# A nanobody against the helices and strands of an ABM domain

## The starting interface

The starting design was a nanobody set against an ABM domain-containing protein from Rhodopseudomonas. The structures and binding effects described here were all predicted by computation, and none was measured. Residues are numbered sequentially along each chain, without an antibody numbering scheme.

Target sequence: METDQARAIHLKLRCRGPDGQDLIDYLREAAPFYQELPGVTIRLLRNVERPGEFVEIVEYATREAFDADQIRIAEDQQMLKLLGRWRALLTDPPVVEHYEDISTSIG

Starting nanobody: EVQLVESGGGLVQAGGSLRLSCAASGSTFSLSLKRWYRQAPGKQRELVASILSSGSTKYVDSVKGRFTISRDNAENTLYLQMNSLKPEDTAVYYCWDFPLFYGGDRYWGQGTQVTVSS

Predicted starting complex, target first:
Amino acid sequence: METDQARAIHLKLRCRGPDGQDLIDYLREAAPFYQELPGVTIRLLRNVERPGEFVEIVEYATREAFDADQIRIAEDQQMLKLLGRWRALLTDPPVVEHYEDISTSIG
Amino acid sequence: EVQLVESGGGLVQAGGSLRLSCAASGSTFSLSLKRWYRQAPGKQRELVASILSSGSTKYVDSVKGRFTISRDNAENTLYLQMNSLKPEDTAVYYCWDFPLFYGGDRYWGQGTQVTVSS
């Protein structure tokens, strides 16, 4: 029996430009589209010691949101166009890690 | 780079069962959408079943109740349990893997033949 656990995907990114401004500009445009899917939130963290390296965090409030986004990523034409632009900003494939949110376990 | 190798195909009588396996190697097995497709002689390749990384599954109507897709993440293996096989299930079966957030690449196995005799 599966629980409706919140999840997060961490995307560790290395950008082509010297300071990653192209990624910031991209997400300013794309994050509103990503977040149209209910339960999806985008966060962006910059590595203070290695400019041009980021962690993009996609938070899913429910399993339903996570499942719906998997289908959108694989099949939605606008999402496919955006992901092509996103990937072109990177020097390497992202490092992808997935987490369940167990914050309730610590109060 | 992901490499996919199917196994478990063969010749079986109608009403019989087969279990297909698809072993993934190369890149670390990760968050992905996985599917089985099949292609009968003279027909287009068609989706048979999908399994999401959450474990949720979907099937084409013609196989519902007869086929079960599953995945074993510890073994990097995708399965298709095929029960109550019919001659119209005869096809080459392909596994398909779409690693999420890895640039949009899709990977195909080389296929395994399933032949169902009357």

The binder's CDR2 lay along a helical stretch of the target, where L52, S53, S54 and S56 met target residues from R63 to I71. In CDR3, F98 and L100 rested on target I73, while F101 and Y102 reached the strands at target V96. CDR1 placed L31 against target I9, F66 and H98, and binder R35 formed a salt bridge with target E75.

## The helical face and the tip of CDR3

The mutant R35→E/L52→S was expected to reduce affinity greatly. It yielded no reliable bound structure. Glutamate would face the like charge of target E75, and serine would remove most of the leucine's packing on target D67, Q70 and I71. Either could have been responsible.

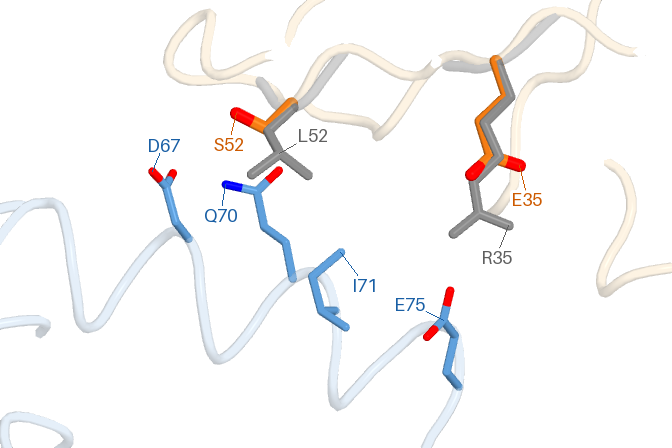
R35→E/L52→S laid onto the earlier design's pose near target D67, Q70, I71 and E75, with old side chains gray, new ones orange and target residues blue. Here and below, any dashes link polar atoms that lie close in one sampled model; the text goes by what most predictions agree on, which may be fewer bonds.

R35→W/L100→N/Y102→W/G103→D also brought a large predicted loss. Again the binder could not be placed with confidence. Tryptophan could not preserve the salt bridge to target E75, and asparagine was a polar replacement for a leucine lying on target Q70 and I73, but no single cause could be separated out.

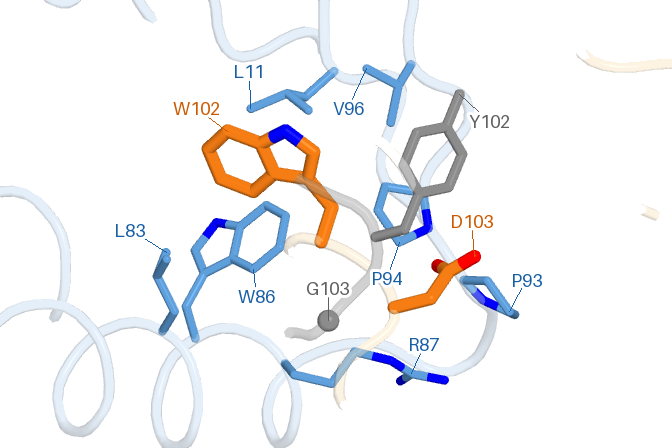
Y102→W and G103→D with target L11, W86, R87 and V96.

With Y102→Q, the modelled interface improved. Tyrosine had packed on target V96, whereas glutamine lay against P94 in a target loop, and binder S54 gained a backbone hydrogen bond to target R63. A slimmer, polar side chain may have suited this spot better than a ring. This mutant became the best design so far.

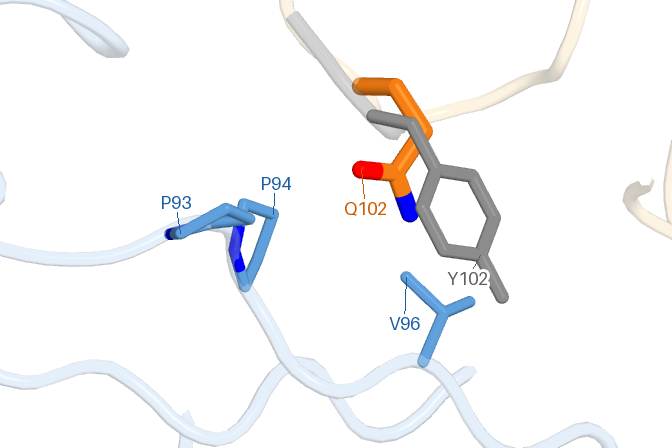
Y102→Q with target P93, P94 and V96.

L31→Y/F101→P/Q102→I/G103→S made the modelled interface deteriorate sharply. Proline kept target I73 but gave up the phenylalanine's contacts with I9, L11 and V96, and isoleucine met target L11 and W86 in place of P94. Y31 and S103 added backbone hydrogen bonds to target Q70 and R87, respectively. The binder as a whole shifted, however, and CDR2 lost contacts with target R63, D67 and Q70, which may have outweighed the additions.

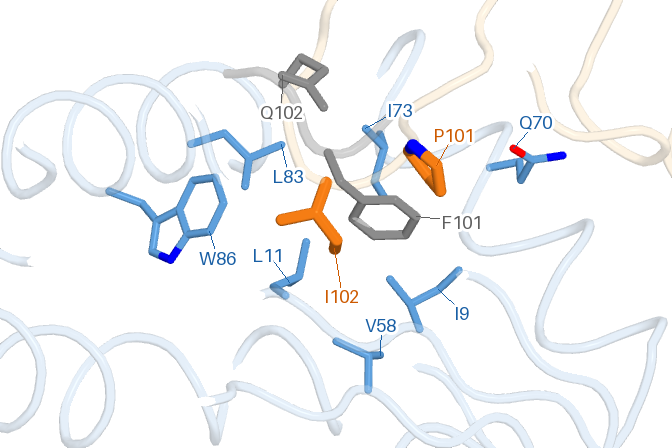
F101→P and Q102→I with target I9, L11, I73 and W86.

## CDR2 and the supporting residues

L52→T/F98→L produced a predicted gain. Threonine preserved the packing on target D67 and Q70 and added a hydrogen bond to D67, a natural partner for its hydroxyl. L98 kept target I73 and A74 while giving up L80. Nearby, binder L33 reached target I71 and S54 gained a further bond to target R63, although S56 lost its bond to D67. The benefit could not be divided between the substitutions, and both were carried forward.

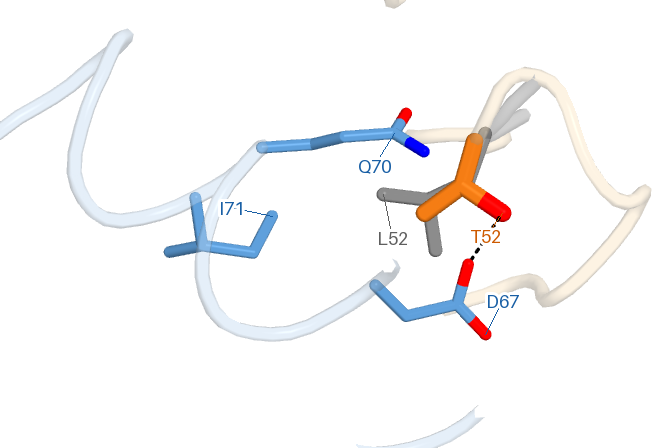
L52→T with target D67, Q70 and I71.

K34→L/S53→L/P99→E/D105→V was expected to enhance affinity. Only position 53 touched the target consistently. There leucine traded serine's side-chain hydrogen bond to target Q70 for packing on F66 and Q70, and kept the backbone bond. Binder S56 now bonded to target R63 and D67, while L33 lost target I71 and F101 lost target L11. Covering the target's aromatic ring was a plausible benefit, but the other substitutions might have acted through loop shape. All four entered the best design so far.

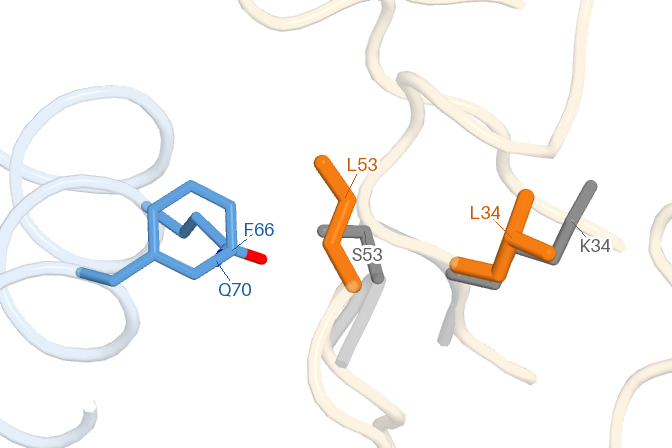
S53→L and K34→L with target F66 and Q70.

## CDR3 between helices and strands

A large predicted loss followed L53→S/F101→Y/Q102→Y/V105→E. Serine recovered its side-chain bond to target Q70 but gave up the packing on F66. Y102 exchanged glutamine's hydrogen bond to the backbone of target P94 for contacts including L11, L83 and W86. Y101 added target L11 and F66, and E105 only grazed target R87. The wider aromatic contact apparently did not make up for what was surrendered.

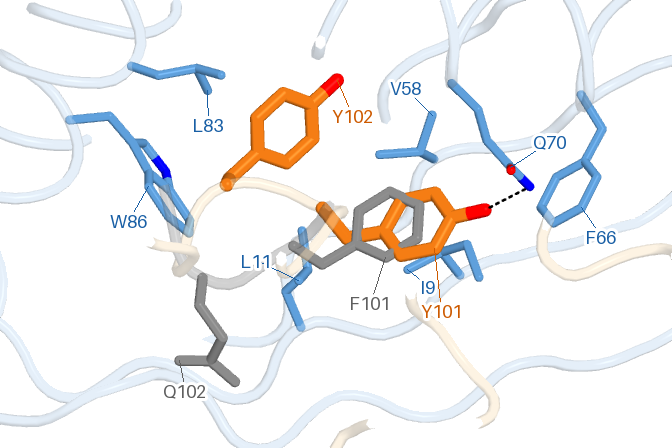
F101→Y and Q102→Y with target I9, L11, F66, L83 and W86.

For L33→I/G55→F/G103→L/R106→K, the modelled interface deteriorated markedly. I33 packed on target Q70 and L103 on target L83 and R87, while F55 made only glancing contact. Lysine lost the hydrogen bonds that arginine's branched head had donated to the backbone of target I73 and A74. That loss may have mattered, as may the replacement of flexible glycines, but the effects were entangled.

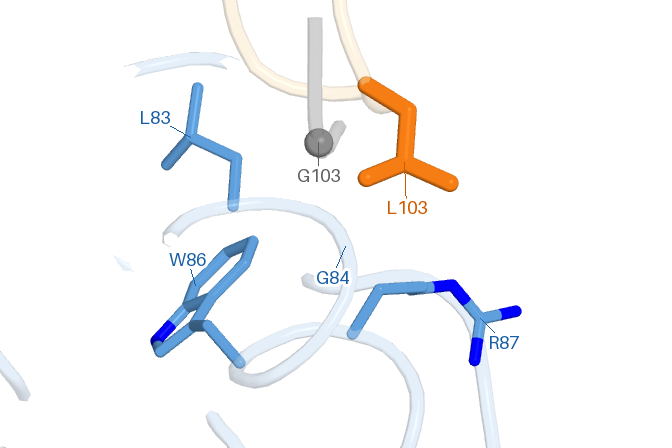
G103→L with target L83, G84, W86 and R87.

F101→L alone was expected to reduce affinity substantially. Phenylalanine had spanned target I9 and V96, and leucine retained only V96. Since both side chains are hydrophobic, the result suggested that this site needed the reach or flat shape of a ring.

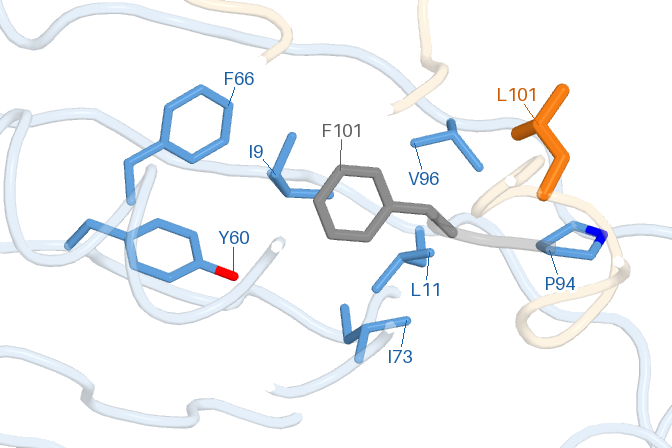
F101→L with target I9, L11 and V96.

The predicted loss from T52→Y/L53→S/L100→N/F101→I was severe. No dependable complex emerged. The substitutions disturbed T52's bond to target D67, L53's packing on target F66, L100's on target I73 and F101's on the target strands, so none could be singled out.

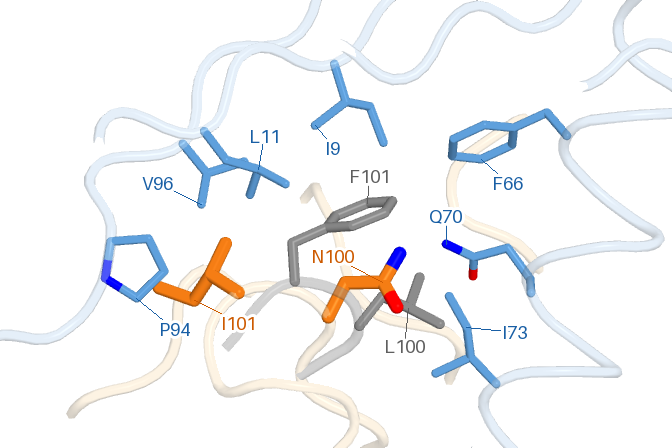
F101→I and L100→N with target I9, Q70, I73 and V96.

S54→Y/F101→M/Q102→V/G104→M likewise gave a large predicted loss. Y54 formed hydrogen bonds to target R7 and H98 and a backbone bond to D67, but lost serine's bonds to R63. M104 added packing on target I73, L83 and W86, while V102 made no lasting contact. Methionine at 101 kept target V96 and missed I9, as leucine had, which may have contributed.

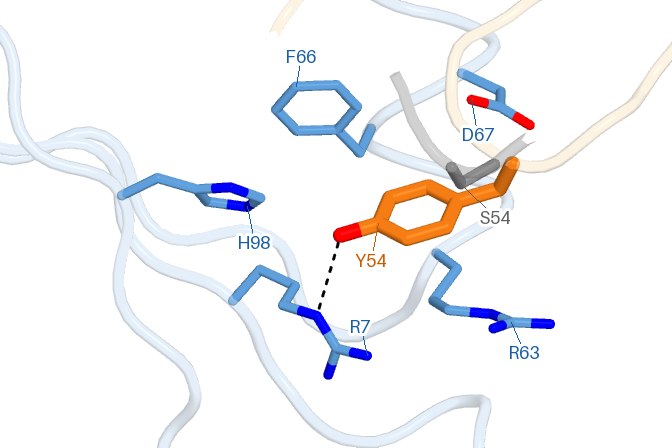
S54→Y with target R7, R63, F66, D67 and H98.

L98→N/F101→W left predicted affinity essentially unchanged. Tryptophan retained target I9 and V96, added L11, Y60, F66 and I73, and hydrogen-bonded to Y60. Asparagine only brushed target I73 and A74, and binder R106 lost its bond to the backbone of target I73. A gain and a loss may have cancelled, or both substitutions may have been neutral. Neither was kept.

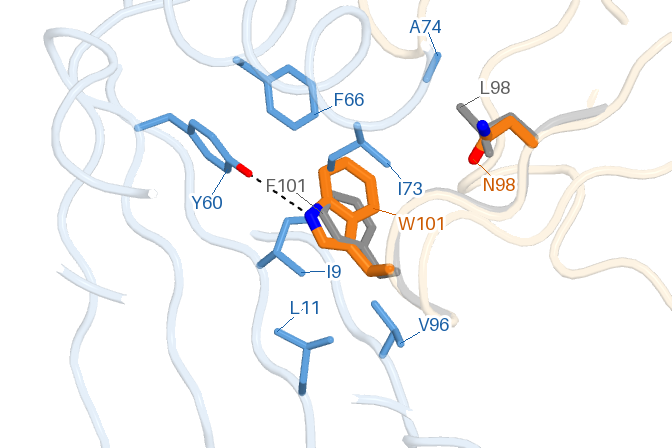
F101→W and L98→N with target I9, Y60, I73, A74 and V96.

## Around target Q70

With L33→F, the modelled interface held steady. Leucine had made only light contact with target Q70, I71 and A74, and phenylalanine packed against each of them. There was evidently room for a ring, but filling it brought no clear advantage, and leucine stayed.

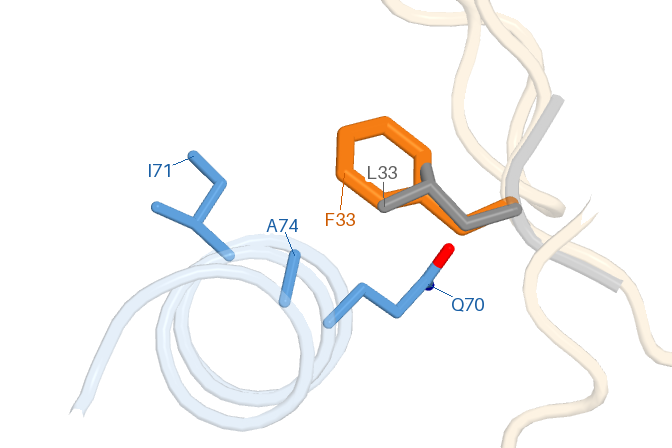
L33→F with target Q70, I71 and A74.

L100→Q was expected to lower affinity steeply. Glutamine still packed on target Q70 and I73 and even added a hydrogen bond to Q70, although binder L53 lost its packing there. Burying an amide beside the hydrophobic target I73 probably cost more than the new bond returned. That reading also fitted the losses in both mutants containing N100.

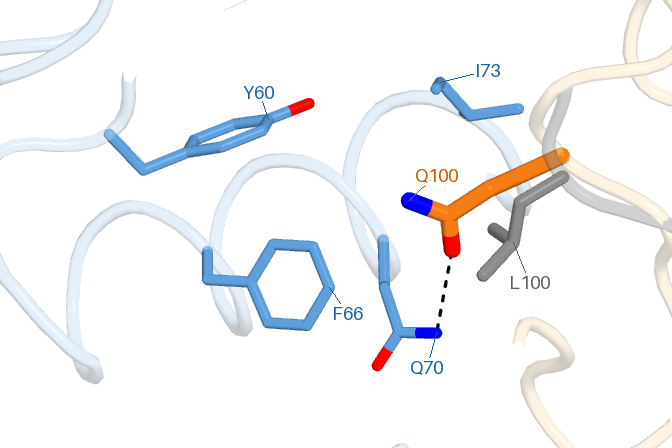
L100→Q with target Y60, F66, Q70 and I73.

The modelled interface deteriorated with L33→Y/G103→V. Tyrosine covered target Q70, I71 and A74 as phenylalanine had, and valine packed on target W86 and R87, which glycine had hardly touched. These contacts did not explain the loss. Tyrosine's hydroxyl may have been poorly accommodated, or the loop may have needed glycine's flexibility.

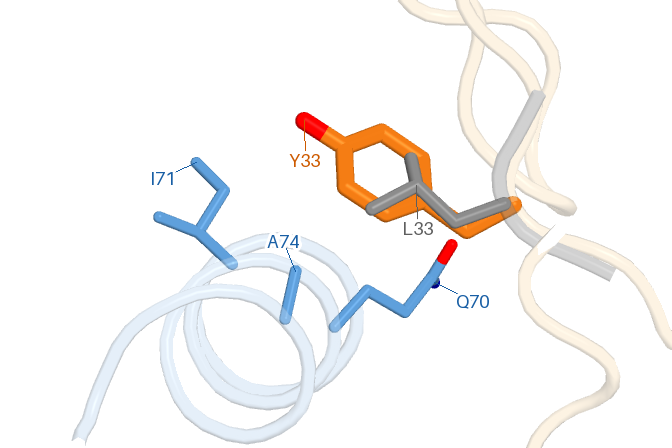
L33→Y with target Q70, I71 and A74.

On its own, L33→I caused a large predicted loss. Isoleucine packed on target Q70, but binder T52 lost both its hydrogen bond and its packing with target D67, and S56 lost its bond to target R63. Unlike leucine and phenylalanine, isoleucine branches close to the backbone, and that shape may have unsettled the neighbouring CDR2. It could also have contributed to the earlier loss with I33.

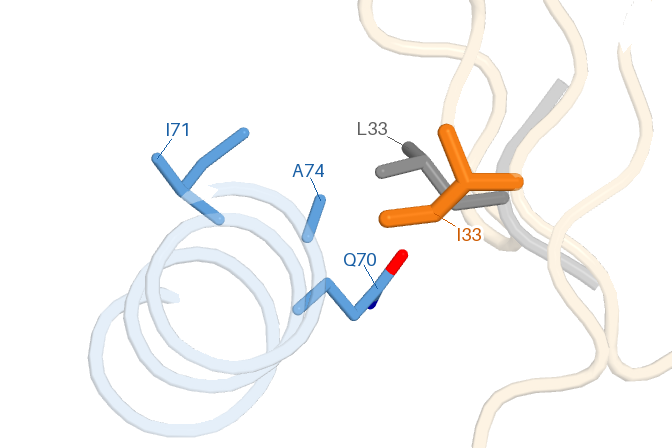
L33→I with target Q70, I71 and A74.

## The strand contacts and the edge of CDR2

F101→Y made no appreciable difference to predicted affinity. Tyrosine kept target I9 and V96, added L11 and hydrogen-bonded to Y60. This supported the inference that the ring mattered more than any extra bond, and suggested that the earlier mutant containing Y101 had suffered from its other substitutions. Phenylalanine was retained.

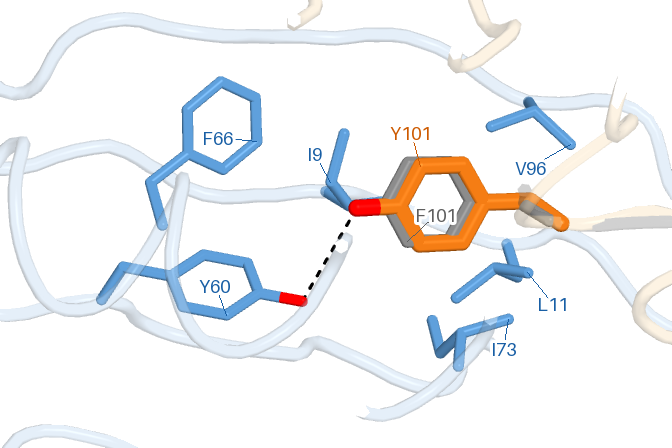
F101→Y with target I9, L11, Y60 and V96.

S56→K was predicted to be about neutral. Lysine gave up serine's hydrogen bonds to target R63 and D67 and simply packed against D67, without forming a salt bridge. Those bonds thus seemed dispensable or readily offset, and the substitution was not adopted.

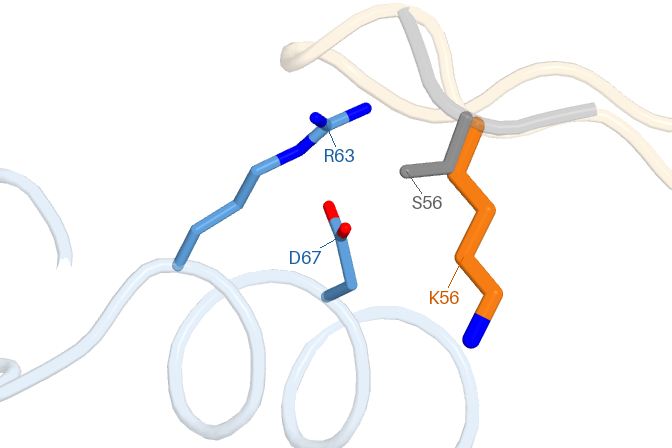
S56→K with target R63 and D67.

## The interface as a whole

The best design overall carried K34→L/L52→T/S53→L/F98→L/P99→E/Y102→Q/D105→V. Its interface was modelled with confidence, and it was expected to bind far better than the starting design.

Final nanobody: EVQLVESGGGLVQAGGSLRLSCAASGSTFSLSLLRWYRQAPGKQRELVASITLSGSTKYVDSVKGRFTISRDNAENTLYLQMNSLKPEDTAVYYCWDLELFQGGVRYWGQGTQVTVSS

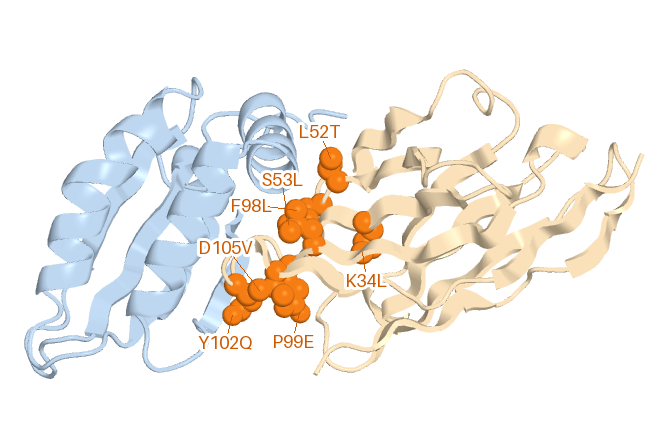
The whole final complex, with the target pale blue, the binder pale orange and side chains that differ from the start shown as orange spheres.

The predictions favored a hydrophobic center flanked by polar contacts. Single substitutions gave the clearest guidance: an aromatic ring at binder position 101 spanning target I9 and V96, leucine rather than glutamine at 100 against target Q70 and I73, glutamine rather than tyrosine at 102 beside target P94, and leucine or phenylalanine rather than isoleucine at 33. Position 56 tolerated either serine or lysine.

Less certainly, because the evidence came from combined substitutions, they favored the small hydroxyl side chains of binder T52 and S54 at target D67 and R63, L53 over target F66, and L98 on target I73 and A74. They also favored keeping R35 opposite target E75, R106 on the target's helical backbone, and glycines at 103 and 104. The changes to avoid were a non-aromatic residue at 101, a polar one at 100, and bulk or hydrogen bonds added at the expense of the central packing.